The target was an SCP2 sterol-binding domain-containing protein from a Chloroflexota bacterium.

Target sequence: MPRVSSVAEVFAAMPQVFVPENAAGVNAVLQFDISGEGGGQWNVTVADKQVKVAEGAAASPTMVLAIAAGDYLAMINGESNPMNLFMQGKIKLTGDMQMALKMQSMFKMA

Starting antibody Fv, numbered sequentially along each chain: VH: QVKLVQSGAEVKKPGASVKVSCKASGYTITEHSTAWVRQAPGQGLEWIGEIFINNDFTNYAQKFQGRATMTADTSTSTVYMELSSLRSEDTAVYYCARRNANISGTDVWGQGTTVTVSS VL: DIQMTQSPSSLSASVGDRVTITCQASQDIGFNLNWYQQKPGKAPKLLIYYASKLQSGVPSRFSGSGSGTDYTFTISSLQPEDIATYYCQQGHNFRETFGGGTKVEIK

Co-folded model of the target and the binder:
């Protein structure tokens, strides 16, 4: 993924970085709760090897990823390691943990 | 001093299980993750899995899913790895190692535990 | 899983020589590449993390570089105590993988 300067750019780019080959059999709604300046809520639906990105909260998400906007951008831009952020409590995951692991392979996010 | 001390060598028969302990000192095991890596005689390093105690999350390499189980006892600062249904191909030195949450590397390694599987 | 192709599998060099080892990842790993040294009979030791950052206490003759899928480890002037096997390891996702290793010997 090219370097991004805003959270909105990340979600706008998700269809371009989606890897359909890794999404076989996946039917999930991925909720992203991005806190702080420049944040917001996005939901990402993966079904039939296709992806749809929308603003706002999903009614029944498969999983929720919560992170501050600055940490999210640092992670996407390859400036912070996702596992370090997870261990430090800066990434919070709830819901289907197996889907959270699959998300890593479905998007070329850094 | 940050240190990982592992339990002693084990000799097992095929079909048995082994449980290796890894006692940490000099740091809080819930603040970092613990990885397990093995090395068969004359071979390279093979990642088995990793436990994130504070996150209640354990992740295994696909080949070990269903055979490896990692647990922790925070009161004794000890992490365990149990490998079941042992085969001769499981003969290896087993290492525990700390993945430091403040860097992206595995910076502290135990001394290794030799597990030999033979009939 | 992300595959790591490490080259060469072994090498022999003289004291004072520059030694270069490479690792290629099957996908972009965003600088999440570590280098380890393992001496015979010992546990691995972290030398380089995040592609280029030198671990505390590691001599400055060791260095790392690279990005994307291609990473390089260098010993600027080989010393007798550097006889070891060297491993790269990606930490980009939750399922880490090691390269096959490079055995370094003195001529």

All structures and outcomes here were computed predictions, judged at the binding interface rather than measured.

Step 1 combined H:R99H, H:N100G and L:N32F (H: marks the heavy chain, L: the light chain, and target residues have no prefix). The predicted rank fell below the baseline, the starting Fv, with no reliable pose. H:R99 and L:N32 had both hydrogen-bonded to N81, and H:R99 had also packed against M83 and M87, while H:N100 only grazed the target. Disrupting the polar partners of N81 was a plausible cause.

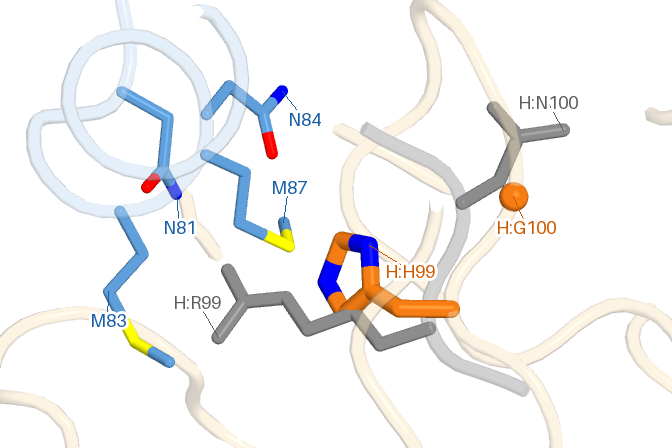
H:R99H and H:N100G overlaid on the baseline pose near N81, M83, N84 and M87, with old side chains gray, new ones orange and target residues blue. These views use one predicted model apiece and draw its polar contacts as dashes; only those that persist from model to model count as bonds in the text.

Step 2 tried H:N55I, and in a word the prediction was worse. H:N55 in CDR-H2 had rested against F86 and hydrogen-bonded to its backbone, a bond that isoleucine's side chain cannot make. The variant's placement was uncertain.

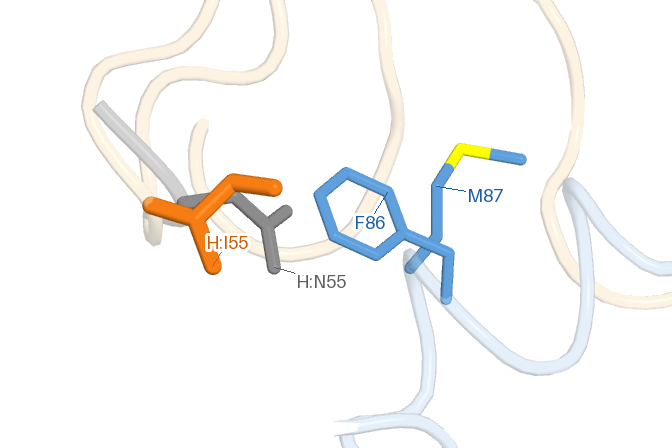
H:N55I overlaid on the baseline pose beside F86 and M87.

Step 3 made H:A101Q, L:G91S and L:F94S, a variant expected to bind less tightly than the baseline. H:A101 had packed on M87, and the backbones of H:A101 and L:G91 had bonded to Q88 and N81, respectively. L:F94 had covered M83, F86, L101 and Q104, a largely hydrophobic patch that serine could hardly fill. No dependable complex emerged, and no single mutation could be blamed.

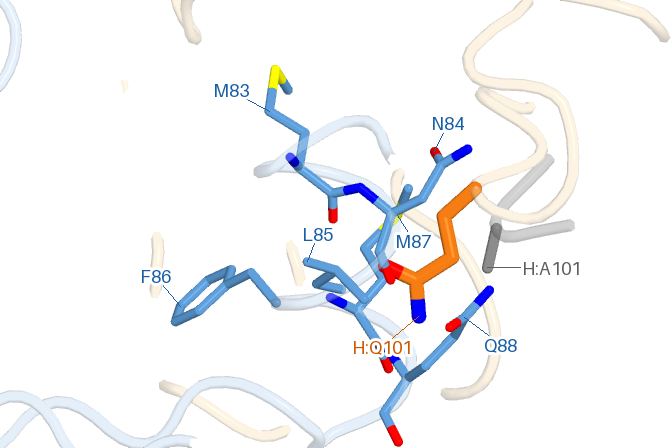
H:A101Q overlaid on the baseline pose near N84, M87 and Q88.

Step 4 tested L:F94Y alone, and scoring suggested poorer binding. Tyrosine kept the ring but added a hydroxyl, which may have been crowded or left without a partner among M83, F86 and L101. The pose was too uncertain to confirm this.

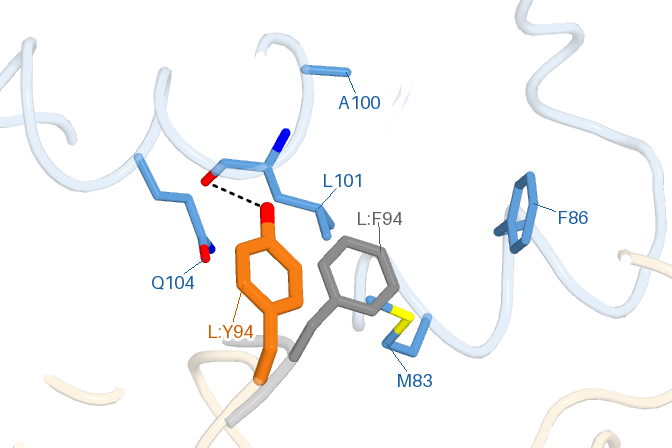
L:F94Y with M83, F86, L101 and Q104.

Step 5 paired H:I103F with L:Y50T, and the binder likely ranked below the baseline. H:I103 had bonded to N84 through its backbone, and L:Y50 had only skimmed G78, E79 and S80. With no trustworthy model of the variant, those contacts did not explain the drop.

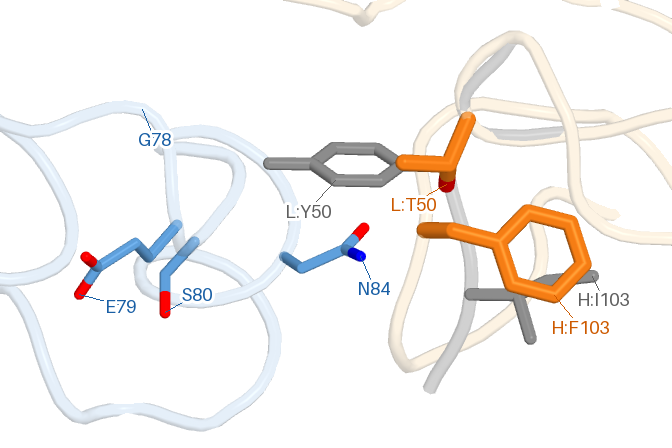
L:Y50T and H:I103F overlaid on the baseline pose near G78, E79, S80 and N84.

Step 6 introduced H:F52G and L:N32Q, for which the computed verdict was worse. Glycine removed a side chain that had packed against M83, F86 and M87, while glutamine lengthened the amide that had bonded to N81. Either could have left the complex as poorly defined as it was.

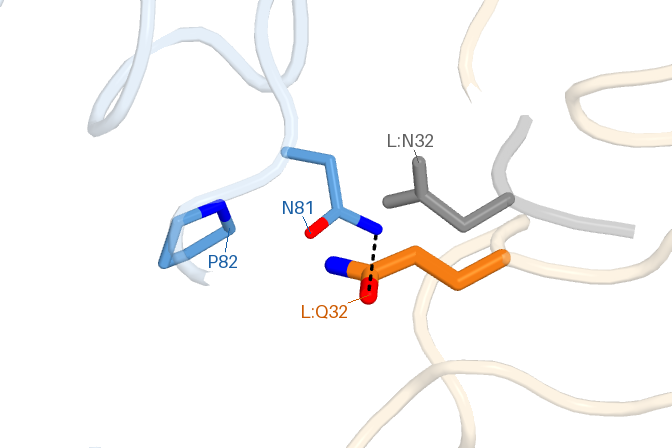
L:N32Q beside N81 and P82.

Step 7 made H:F57S, which was predicted to bind less tightly than the baseline. The ring had lain against F86, M97 and L101, and a small polar serine probably left that greasy surface uncovered. No convincing pose was found, and the starting Fv remained the baseline.

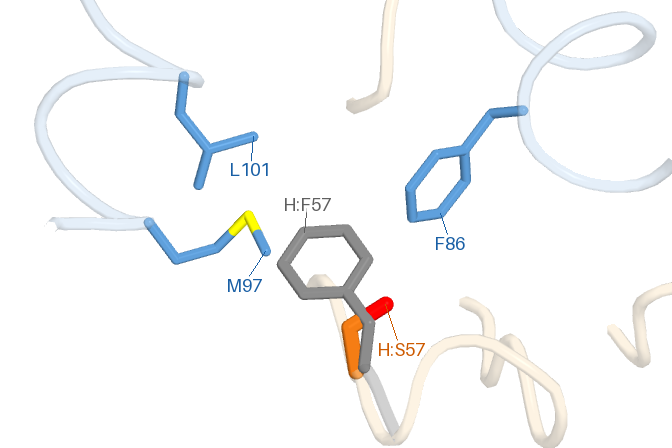
H:F57S overlaid on the baseline pose near F86, M97 and L101.

Step 8 combined H:F52L and L:D28F, and scoring suggested far better binding. Leucine kept the packing on M83, F86 and M87. In CDR-L1, L:D28 had made no lasting contact, whereas L:F28 packed against N77 and A110. H:E50 and H:F57 also reached M83, and L:N32 bonded to the S80 backbone, although H:N55 lost its bond to F86. A broader footprint may have explained the gain, but neither mutation was tested alone. Both entered the baseline.

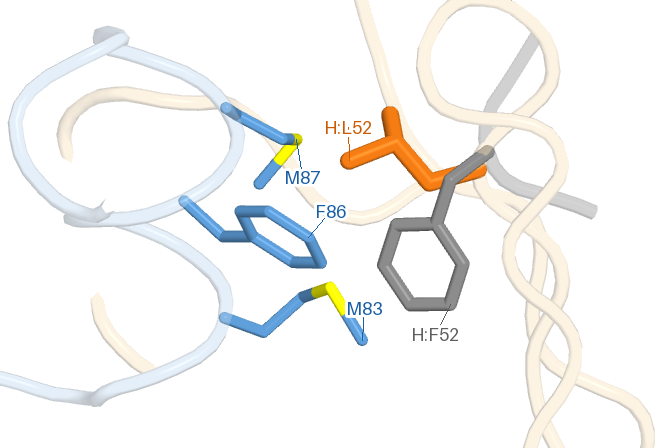
H:F52L against M83, F86 and M87.

Step 9 tried H:R99K, H:A101P and L:G30S, and the predicted rank fell far below the new baseline. Lysine kept the arginine's contact with M87 but lost M83. H:P101 added a backbone bond to N84 and packing on Q88, and L:S30 bonded to the A110 backbone. However, L:F28 left N77, and L:F31 and L:N32 lost their bonds to the G78 and S80 backbones. The new contacts apparently could not make up for a loosened CDR-L1.

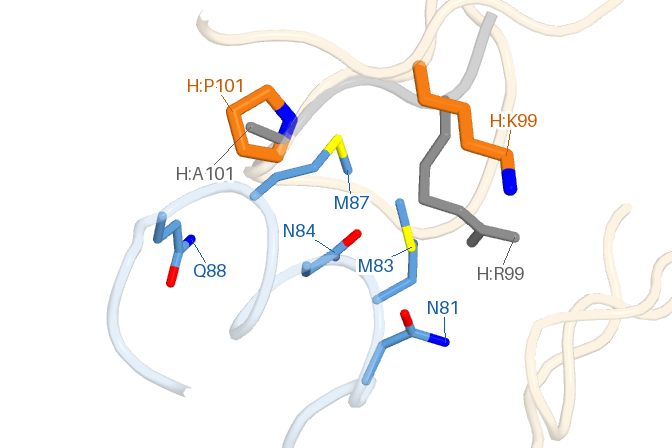
H:A101P and H:R99K near N81, M83, N84, M87 and Q88.

Step 10 tested L:G91P, and the prediction, in a word, was better. Glycine's backbone bond to N81 gave way to a glancing contact, but L:N32 gained a bond to N81 and L:F94 gained packing on F86. Proline may have held CDR-L3 in a shape that suited its neighbors. It was carried forward.

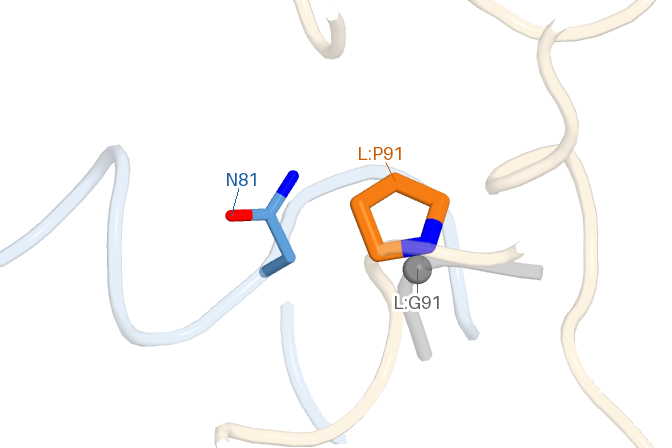
L:G91P beside N81.

Step 11 made L:F31K, L:H92R and L:N93T, a variant expected to bind more tightly than the baseline. L:H92 had only brushed the surface, but arginine hydrogen-bonded to the backbones of M75, I76 and M109, and its own backbone bonded to Q104. Its long, cationic side chain plausibly suited exposed carbonyls at the end of the M75–N77 helix. L:K31 kept the backbone bond to G78 but lost packing on E79, and L:T93 stayed against Q104 without the asparagine's bond.

Nearby, L:F28 gained packing on G78, L:N32 packed on N81 and L:P91 formed a backbone bond to N81, while H:R99 left M87. The arginine's share of the gain was not isolated, and all three mutations joined the baseline.

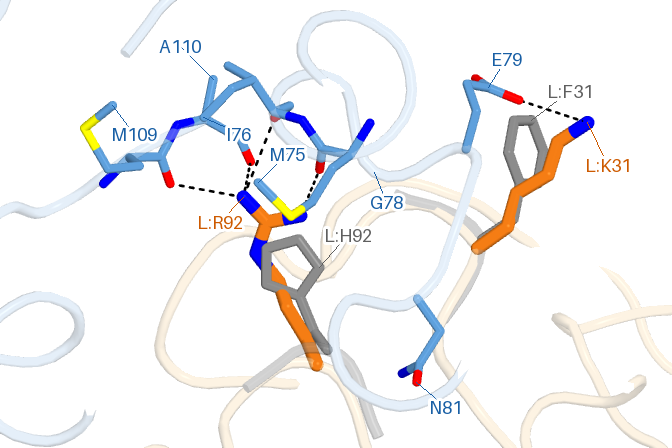
L:H92R and L:F31K near M75, I76, G78, E79 and M109.

Step 12 introduced H:H32V, L:F28P and L:G30D, and scoring suggested much poorer binding. H:H32 and L:G30 had been marginal contacts, but L:F28 had covered N77, G78 and A110. Losing that ring or distorting CDR-L1 might have been responsible, though the variant could not be placed reliably.

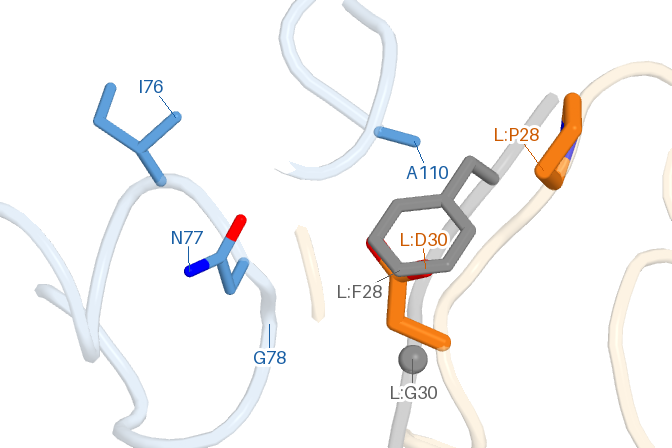
L:F28P and L:G30D near I76, N77, G78 and A110.

Step 13 paired L:N32S with L:F94Y, and the binder likely ranked far below the baseline, with its pose unresolved. Serine may have been too short to reproduce the bonds from L:N32 to N81 and the S80 backbone. Tyrosine, already unfavorable alone in step 4, replaced a ring now lying against P82, M83, L101 and Q104.

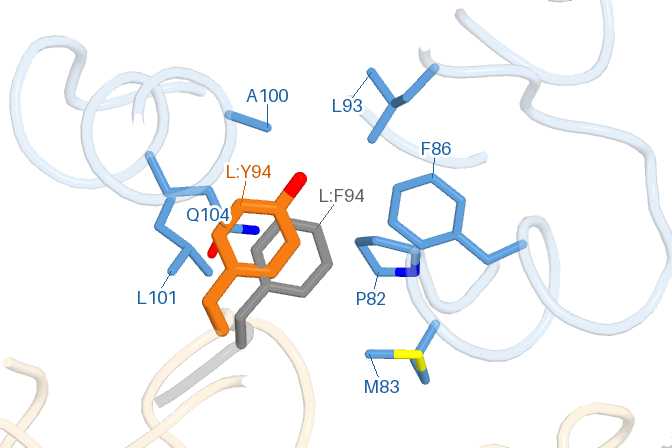
L:F94Y overlaid on the baseline pose near P82, M83, L101 and Q104.

Step 14 combined H:E31I, H:S33Q and H:S104L, and the computed verdict was far worse. H:E31 and H:S33 had only grazed M87, and H:S104 had grazed N84, so lost contacts explained little. Larger side chains at H:33 and H:104 may have crowded the interface, but there was no credible pose to check.

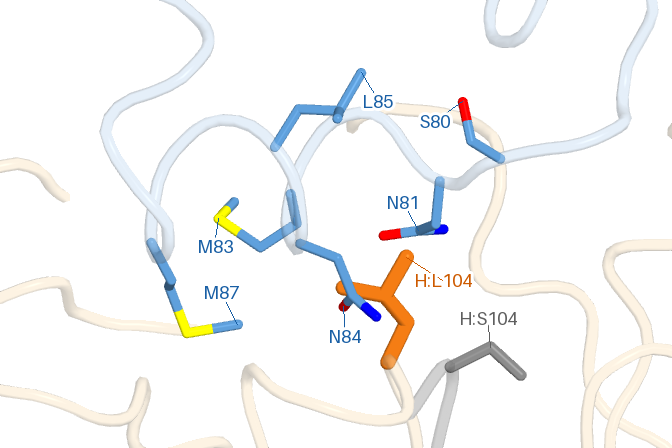
H:S104L overlaid on the baseline pose near N81, M83 and N84.

Step 15 made H:E31R, H:R99N and L:Y50S, which together were predicted to weaken binding. H:R99 had bonded to N81 and N84 and packed on M83, whereas asparagine merely brushed M87. L:Y50 had by now packed on S80 and N81 and bonded to N84 and the N81 backbone, but serine made no steady contact, nor did H:R31. L:N32 also lost its S80 bond and L:F94 left P82. New packing of H:S104 on N81 seemed small compensation.

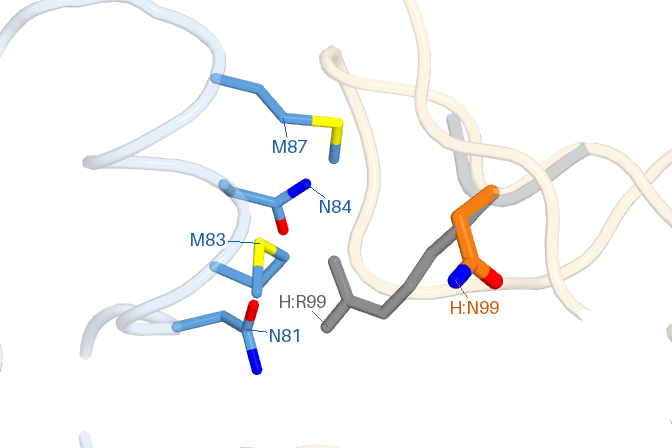
H:R99N near N81, M83, N84 and M87.

Step 16 tested H:N102T, and scoring suggested poorer binding. Both residues only skirted N84 and Q88, so the effect was probably indirect. H:R99 regained M87 and L:N32 bonded to the G78 backbone, but L:N32 lost packing on N81, L:Y50 lost packing on S80 and L:P91 lost its bond to N81. The baseline was kept.

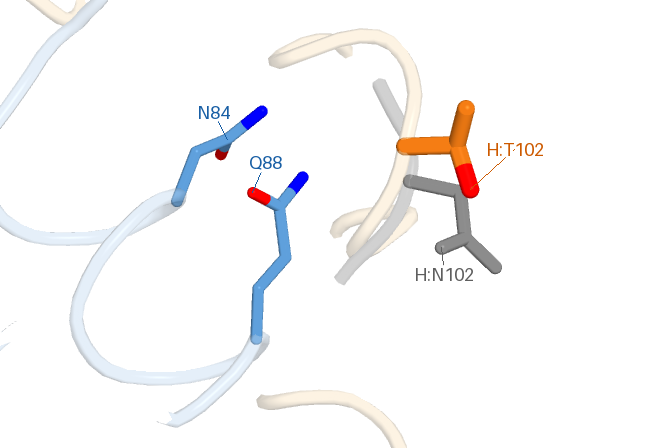
H:N102T beside N84 and Q88.

The best design was that of step 11, carrying H:F52L, L:D28F, L:F31K, L:G91P, L:H92R and L:N93T. It had a confidently modelled interface and a predicted rank far above the start.

Final sequence: VH: QVKLVQSGAEVKKPGASVKVSCKASGYTITEHSTAWVRQAPGQGLEWIGEILINNDFTNYAQKFQGRATMTADTSTSTVYMELSSLRSEDTAVYYCARRNANISGTDVWGQGTTVTVSS VL: DIQMTQSPSSLSASVGDRVTITCQASQFIGKNLNWYQQKPGKAPKLLIYYASKLQSGVPSRFSGSGSGTDYTFTISSLQPEDIATYYCQQPRTFRETFGGGTKVEIK

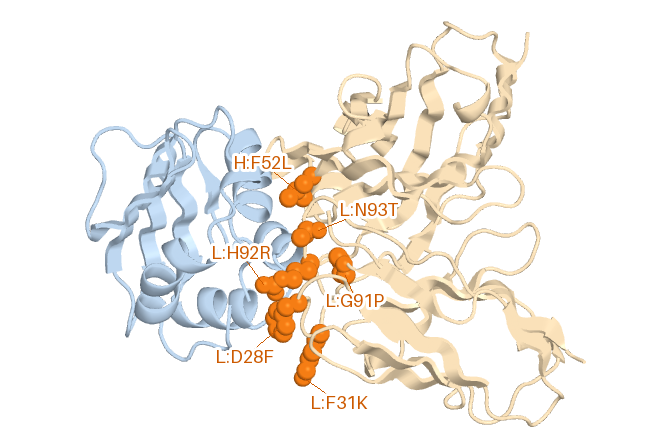
The whole final complex, with the target pale blue, the binder pale orange and side chains that differ from the start as orange spheres.

Overall, the predictions favored hydrophobic cover for M83, F86, M87 and L101, supplied by leucine at H:52, phenylalanine at H:57 and L:94, and a small alanine at H:101. Around N81 and N84, they favored hydrogen-bonding side chains of the right reach: arginine at H:99, asparagine at L:32 and tyrosine at L:50, supported by proline at L:91. Toward M75–G78 and the target's C-terminus, the favored design offered an aromatic ring at L:28 and an arginine at L:92 that reached backbone carbonyls. Several of these preferences rested on grouped mutations.

Single mutations argued against tyrosine at L:94, serine at H:57, threonine at H:102 and, in the starting Fv, isoleucine at H:55. More tentatively, the predictions disfavored shortening the partners of N81, enlarging H:33 or H:104, and adding contacts at the expense of CDR-L1's hold on N77–S80.